Engineer: The target is an anti-sigma factor antagonist from Solirubrobacter, or possibly one domain of it: MKPPVFEIESREADGTVLLALSGELDLAGAPELDAALSSVREAGKGLTIDLSELDFIDSSGLGVLVRFHNAAGTAGYEYSVIAGPPPVHRAFVLSGLDQALPFAARS

The starting binder is a nanobody, numbered sequentially along its chain: QVQLQESGGGLVQAGGSLRLSCKASGISVSDYIVTWYRQAPGKERELVALIDDDDDTFTVDSVKGRFTISRDNVQNTVYLEMNNLKPEDTAVYYCNAVNIKGGIQYWGQGTQVTVSS

The two are predicted to dock like this:
Amino acid sequence: MKPPVFEIESREADGTVLLALSGELDLAGAPELDAALSSVREAGKGLTIDLSELDFIDSSGLGVLVRFHNAAGTAGYEYSVIAGPPPVHRAFVLSGLDQALPFAARS
Amino acid sequence: QVQLQESGGGLVQAGGSLRLSCKASGISVSDYIVTWYRQAPGKERELVALIDDDDDTFTVDSVKGRFTISRDNVQNTVYLEMNNLKPEDTAVYYCNAVNIKGGIQYWGQGTQVTVSS
Repeated sequence: MKPPVFEIESREADGTVLLALSGELDLAGAPELDAALSSVREAGKGLTIDLSELDFIDSSGLGVLVRFHNAAGTAGYEYSVIAGPPPVHRAFVLSGLDQALPFAARS
Repeated sequence: QVQLQESGGGLVQAGGSLRLSCKASGISVSDYIVTWYRQAPGKERELVALIDDDDDTFTVDSVKGRFTISRDNVQNTVYLEMNNLKPEDTAVYYCNAVNIKGGIQYWGQGTQVTVSS
């Protein structure tokens, strides 16, 4: 059985990077996302994390977002998150992270 | 059967400390995202802190630096250590355990924390 390919597509406009996630975000994809998020924050650019094309997320994927959110808060770094489809967003609701992470209106 | 039991609440003076415990039976807390919520009268239940199954933690801004969440896998218990308590921290505190993959969650019954000025 082949897992769905997890991909991060990066687009930049007006000093803001959009990281568009697709496929399944789990233990296998978590390190790639961690590196991408860290790179954008360290470059000092604006950031939107776009989950709208994501098919799946588990606790490993949520953990990456938690660690990033903590680092962003310590650095005073603002960013936004575009919510994924209902099955993906349910993971955030179940964990309580829908109350913590900066989900934005559709961009 | 799965059971989460909160304890450690009570009445404390402003500036005081309390340590809440969420002891689990029927599950291993190390396999769950465990979250503390609180609910003051007339308010919605709000997130306070969480610890995931990889020991990453999160604490909301209003309690950051004052509250610490931790887990003891041997005792199968998650703790919320609350320092420098304020009257606005007065609420019923609830423990929640979630398995994202299964879409399953469990709630404790809550423990009252009352902070007097």

How does it sit?

Analyst: All structures and binding effects here are computed, not measured. The nanobody covers a largely helical surface. Its Ile33, Leu50, Val98 and Ile100 rest on a patch comprising target Leu62, Ala91, Leu94, Ser95 and Leu97. In CDR2, Asp53 hydrogen-bonds to target Ser59, Asp56 forms a salt bridge with target Arg67, and Phe58 lies against target His69 and Ala100. Framework Tyr37 and Leu47 hydrogen-bond to target Gly96 and Gln99. This is our initial reference.

Engineer: Is a variant with aspartate 53 to serine and glycine 103 to leucine expected to keep, gain or lose binding?

Analyst: Likely to lose binding. In CDR3, Leu103 presses against target Arg90 and Leu94, which glycine only grazes, but Ser53 gives up the hydrogen bond to target Ser59. That loss, or reduced loop flexibility, may outweigh the added contact.

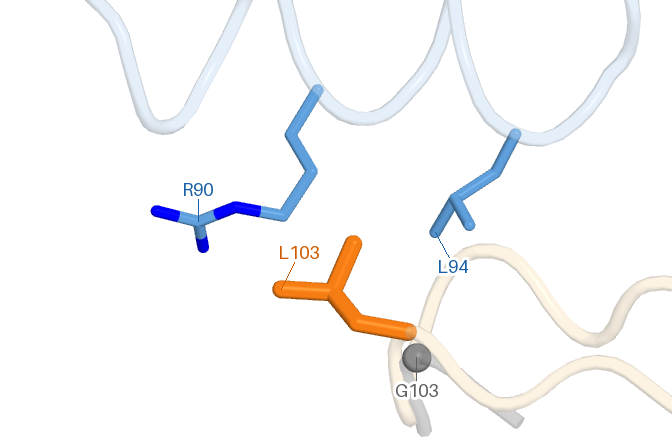
Glycine 103 to leucine beside target Arg90 and Leu94, with the old side chain gray, the new one orange and target residues blue. Each close-up shows one of several predicted models, with close polar atoms joined by dashes; the text counts only contacts that most of the models share.

Engineer: What happens to affinity with aspartate 52 to glycine, phenylalanine 58 to tyrosine and glutamine 105 to leucine?

Analyst: Predicted affinity falls sharply. Position 52 loses its faint touch on target Gly63, while Tyr58 keeps the same partners. Leu105 gains contact with target Leu94, and binder Asp54 pairs with target Arg67. These contacts do not explain the drop.

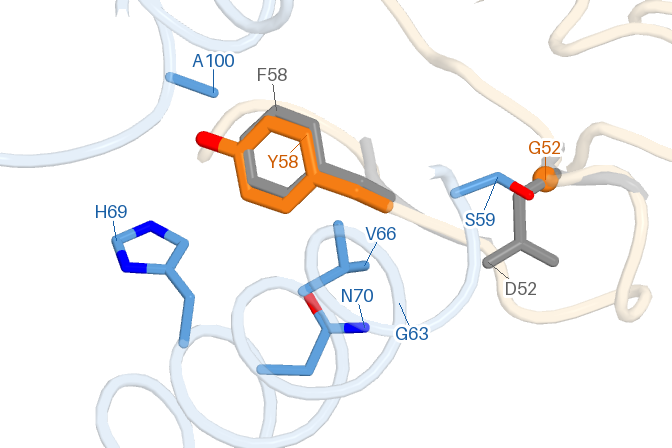
Phenylalanine 58 to tyrosine and aspartate 52 to glycine, with target Gly63, His69 and Ala100.

Engineer: What is the expected affinity change for isoleucine 33 to tyrosine, aspartate 56 to leucine and lysine 101 to arginine?

Analyst: A predicted increase, so this variant becomes the reference. In CDR1, Tyr33 reaches beyond target Ser95 to Ser59 and Leu62. Leu56 trades the salt bridge for packing across target Gly63, Val66 and Arg67. Arg101 meets target Phe56 and pairs with target Asp58, where lysine has no stable contact, and binder Ile100 adds target Asp58 and Ser95. Broader coverage probably helps, though no single substitution can take the credit.

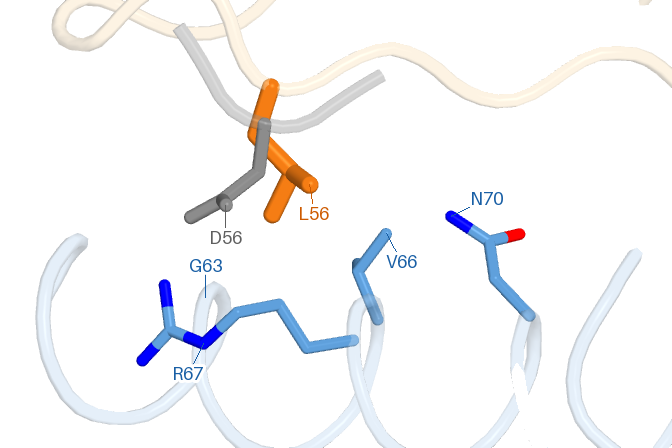
Aspartate 56 to leucine, with target Gly63, Val66 and Arg67.

Engineer: Should tyrosine 33 to serine, leucine 50 to valine and aspartate 53 to leucine keep, gain or lose binding?

Analyst: Likely to lose a great deal, and the binder docks differently. Ser33 only brushes target Arg67, Val50 sits on target Val66 instead of Leu97, and Leu53 loses the bond to target Ser59. Shrinking two packing residues may undermine the original fit.

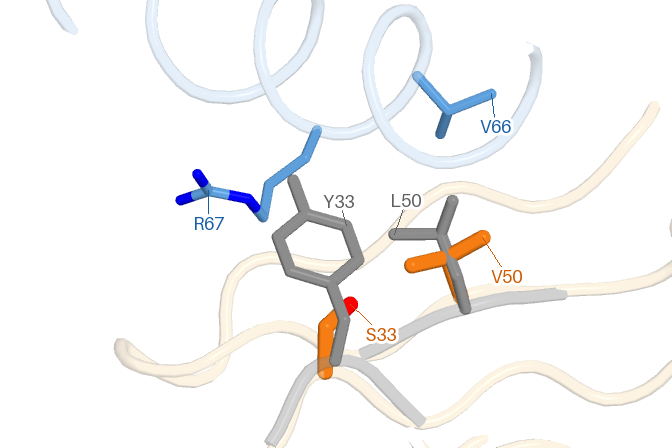
Tyrosine 33 to serine and leucine 50 to valine, with target Val66 and Arg67.

Engineer: What happens with aspartate 53 to lysine and aspartate 55 to glycine?

Analyst: Predicted affinity holds steady, and the reference stays. Lys53 merely skims target Ser59, and position 55 has no lasting contact either way. The hydrogen bond from Asp53 therefore seems dispensable here.

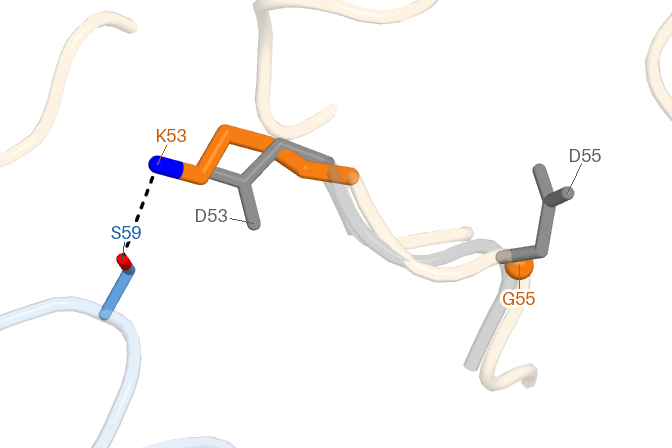
Aspartate 53 to lysine and aspartate 55 to glycine, with target Ser59.

Engineer: What change is expected for asparagine 99 to arginine and glutamine 105 to asparagine?

Analyst: A large predicted decrease, with no reliable placement of the binder. In the reference, Asn99 has no stable target contact and Gln105 only grazes target Leu94, so lost contacts explain little. A disturbed CDR3 shape is one possibility.

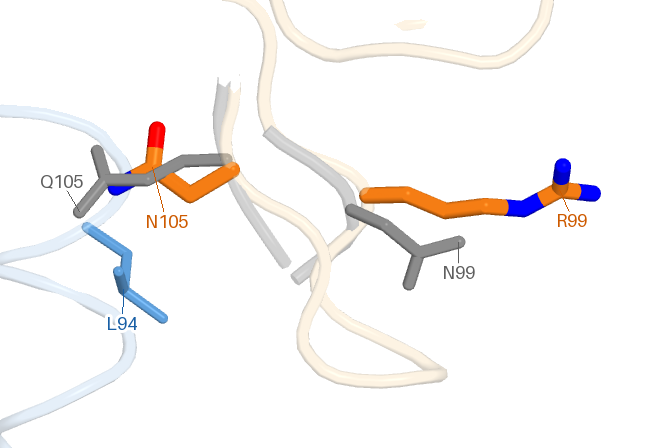
Glutamine 105 to asparagine and asparagine 99 to arginine, with target Leu94.

Engineer: Is aspartate 53 to lysine with isoleucine 100 to serine expected to keep, gain or lose binding?

Analyst: Likely to lose heavily, and no convincing complex emerges. Ile100 normally covers target Asp58, Leu62 and Ser95, and serine offers far less nonpolar surface. Since Lys53 is tolerated alongside Gly55, position 100 is the likelier cause.

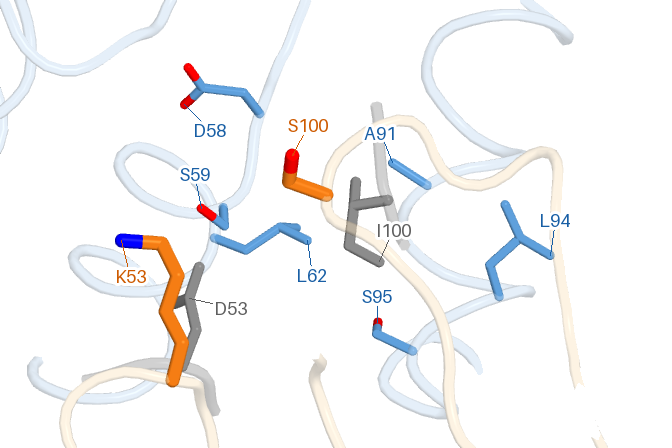
Isoleucine 100 to serine and aspartate 53 to lysine, with target Asp58, Ser59, Leu62 and Ser95.

Engineer: What happens with tyrosine 33 to isoleucine and isoleucine 100 to lysine?

Analyst: Predicted affinity falls steeply, leaving the docking uncertain. Both original residues lie on target Leu62 and Ser95. Isoleucine serves at 33 in the starting design, so suspicion falls on Lys100, which would bring a charge against target Leu62.

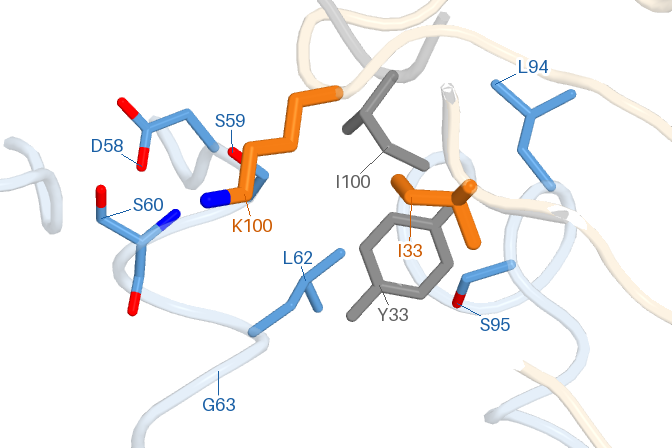
Isoleucine 100 to lysine and tyrosine 33 to isoleucine, with target Asp58, Leu62 and Ser95.

Engineer: What is the expected change for tyrosine 33 to phenylalanine, threonine 35 to glycine and isoleucine 100 to asparagine?

Analyst: A large predicted decrease, without a dependable binding arrangement. Phe33 keeps the ring, and Thr35 has only a light contact with target Ser95 to lose. Polar Asn100 plausibly suits target Leu62 poorly, although Gly35 could also loosen the nanobody's fold.

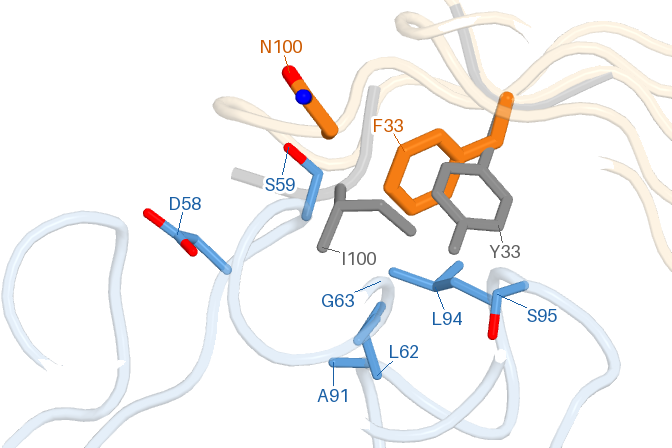
Tyrosine 33 to phenylalanine and isoleucine 100 to asparagine, with target Ser59, Leu62 and Ser95.

Engineer: Should leucine 50 to serine with isoleucine 100 to phenylalanine keep, gain or lose binding?

Analyst: Likely to lose much of it, with no trustworthy placement. Serine removes the nonpolar side chain that rests on target Leu97. Phenylalanine keeps position 100 hydrophobic, but its ring may not fit isoleucine's place by target Leu62. Either could be responsible.

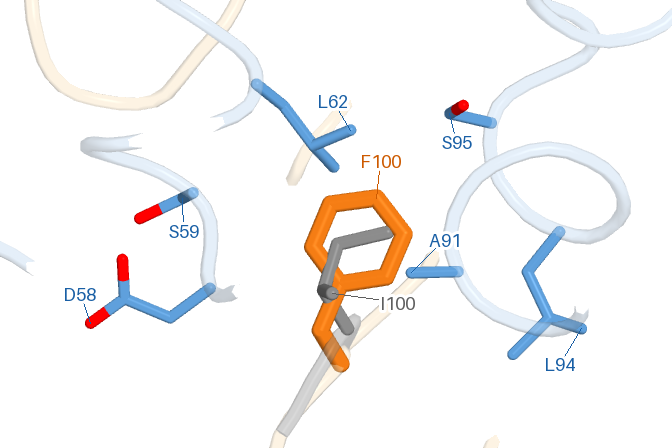
Isoleucine 100 to phenylalanine, with target Asp58, Leu62 and Ser95.

Engineer: What happens with leucine 50 to phenylalanine and aspartate 53 to leucine?

Analyst: Predicted affinity falls. Phe50 keeps target Leu97 and adds Val66, while Leu53 loses touch with target Ser59. Since that hydrogen bond seems dispensable, crowding by the ring or an exposed leucine may be the cost.

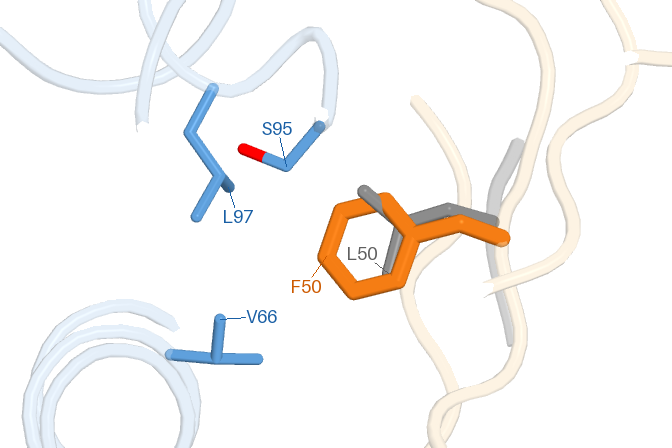
Leucine 50 to phenylalanine, with target Val66 and Leu97.

Engineer: What change is expected for tyrosine 33 to glutamate and leucine 50 to alanine?

Analyst: A steep predicted decrease, and the complex is poorly defined. Glutamate would put a charge where tyrosine covers target Ser59, Leu62 and Ser95, and alanine is probably too short to reach target Leu97.

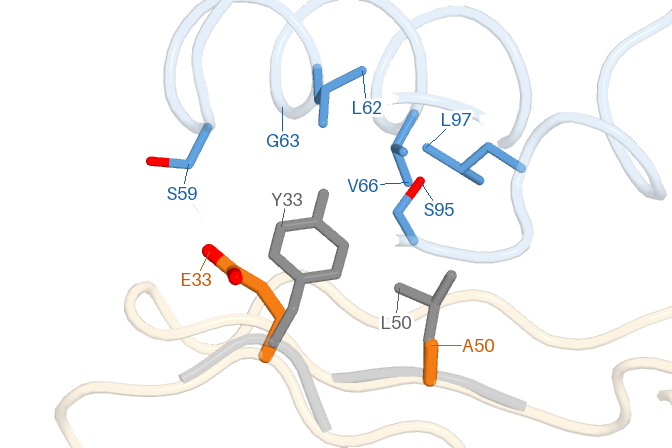
Tyrosine 33 to glutamate and leucine 50 to alanine, with target Leu62, Ser95 and Leu97.

Engineer: Is leucine 50 to tyrosine with leucine 56 to phenylalanine expected to keep, gain or lose binding?

Analyst: Likely to lose substantially, with no credible docking. The two leucines fit against target Leu97 and against target Gly63, Val66 and Arg67. Two rigid rings may be too bulky for those spaces.

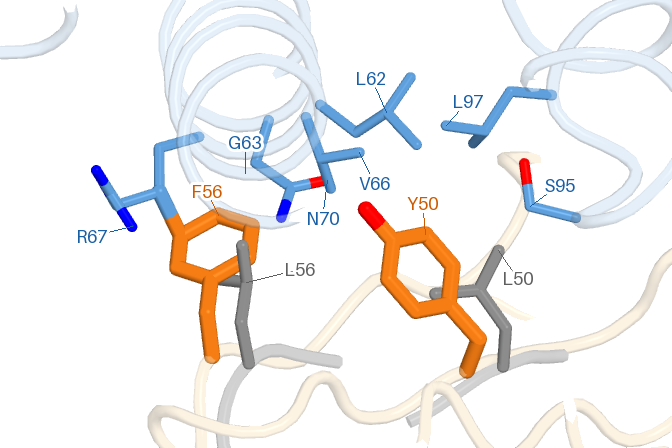
Leucine 56 to phenylalanine and leucine 50 to tyrosine, with target Gly63, Val66, Arg67 and Leu97.

Engineer: What happens with phenylalanine 58 to leucine and arginine 101 to threonine?

Analyst: Predicted affinity rises, and both substitutions enter the reference. Leu58 keeps target Ala100 and exchanges His69 for Val66, a natural aliphatic partner. Thr101 lies against target Phe56 and Asp58 without the salt bridge, while binder Ile100 releases target Asp58. Close fit may matter more here than charge pairing.

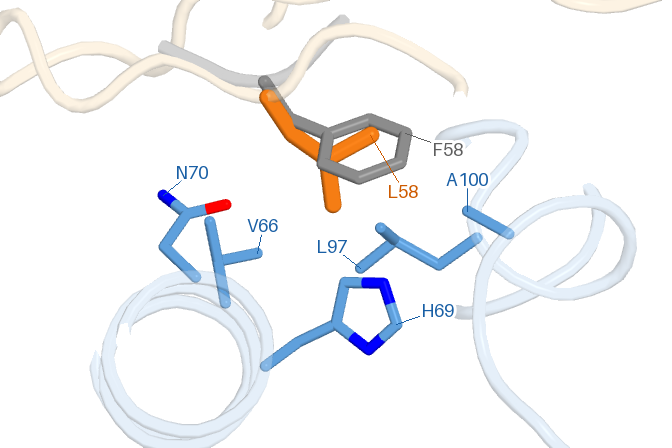
Phenylalanine 58 to leucine, with target Val66, His69 and Ala100.

Engineer: What is the expected change for tyrosine 33 to serine, leucine 58 to isoleucine and glycine 103 to asparagine?

Analyst: A large predicted decrease, with the binder's position unresolved. Serine would leave target Leu62 and Ser95 less covered. Isoleucine changes the branching against target Val66 and Ala100, and Asn103 may constrain the loop near target Arg90 and Leu94. Their effects cannot be separated.

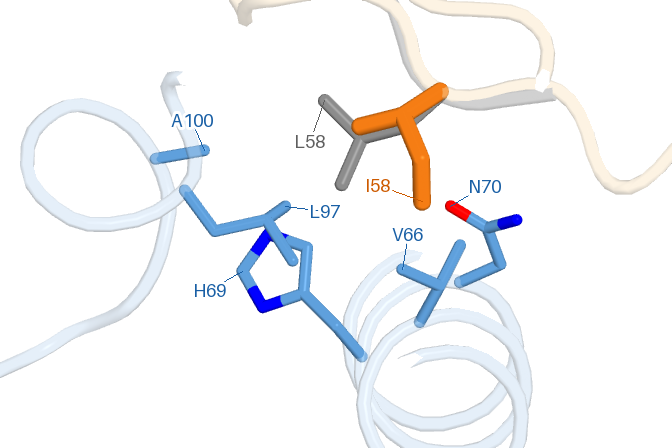
Leucine 58 to isoleucine, with target Val66 and Ala100.

Engineer: Should valine 34 to methionine with glutamine 105 to asparagine keep, gain or lose binding?

Analyst: Likely to keep it, so the reference stands. Neither residue at 34 engages the target steadily, and Asn105 brushes target Leu94 as glutamine does. This suggests Arg99 is the more damaging substitution in the earlier pairing with Asn105.

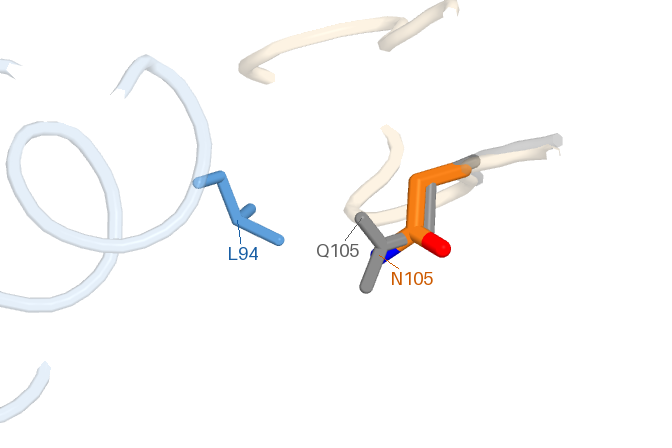
Glutamine 105 to asparagine, with target Leu94.

Engineer: What happens with tyrosine 33 to leucine and aspartate 52 to phenylalanine?

Analyst: Predicted affinity rises, making this the reference. Leu33 keeps target Ser95 but lets go of Leu62. Phe52 spreads across target Ser59, Leu62, Gly63 and Val66, where aspartate only skims Gly63. Glycine leaves room for a ring on the helix, and the smaller residue at 33 may help admit it. Binder Tyr37 also settles against target Gly96, and binder Asp54 pairs with target Arg67.

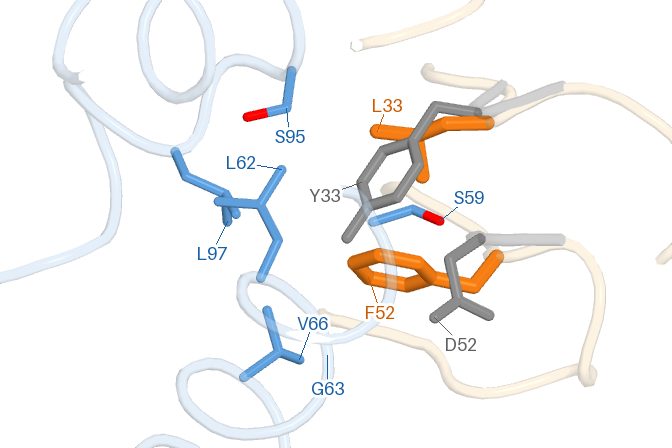
Tyrosine 33 to leucine and aspartate 52 to phenylalanine, with target Ser59, Leu62, Gly63, Val66 and Ser95.

Engineer: What change is expected for leucine 56 to methionine and asparagine 96 to tyrosine?

Analyst: A predicted decrease. Tyr96 turns a faint touch on target Leu94 into packing and a hydrogen bond to its backbone. However, Met56 loses target Gly63, binder Tyr37 loses its packing on target Gly96, and binder Thr101 leaves target Phe56. The local gain seems to cost fit elsewhere.

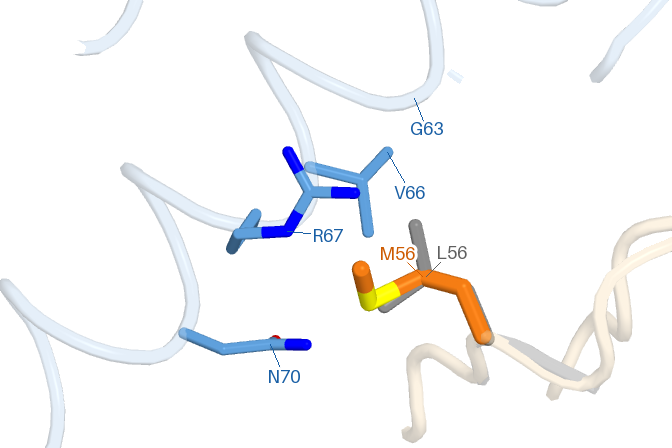
Leucine 56 to methionine, with target Gly63, Val66 and Arg67.

Engineer: Which design is best overall?

Analyst: The one carrying Leu33, Phe52, Leu56, Leu58 and Thr101. It is predicted to bind far better than the start, through a confidently modelled interface: QVQLQESGGGLVQAGGSLRLSCKASGISVSDYLVTWYRQAPGKERELVALIFDDDLTLTVDSVKGRFTISRDNVQNTVYLEMNNLKPEDTAVYYCNAVNITGGIQYWGQGTQVTVSS

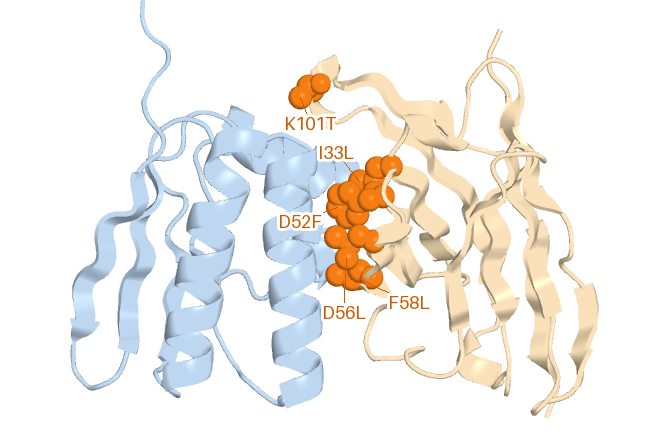
The final complex, with the target pale blue, the binder pale orange and side chains that differ from the start as orange spheres.

Engineer: What does this target want from a binder?

Analyst: The predictions favor closely fitted nonpolar side chains. CDR2 carries much of the interface: Phe52 over target Leu62 and Gly63, Leu56 and Leu58 around target Val66, and Leu50 on target Leu97. Position 33 suits a sizeable hydrophobic residue against target Ser95, with leucine favored alongside Phe52. In CDR3, Ile100 covers target Leu62 and Ala91, Val98 meets target Leu94, and Thr101 rests on target Phe56 and Asp58.

Polar contacts complete the fit, with binder Asp54 pairing with target Arg67, and binder Tyr37, Leu47 and Thr57 hydrogen-bonding to target Gly96, Gln99 and Asn70, respectively.

The predictions disfavor replacing Ile100 or Leu50, putting serine or glutamate at 33, and probably arginine at 99, although all of those substitutions come with others. They favor overall fit above any single extra contact or salt bridge.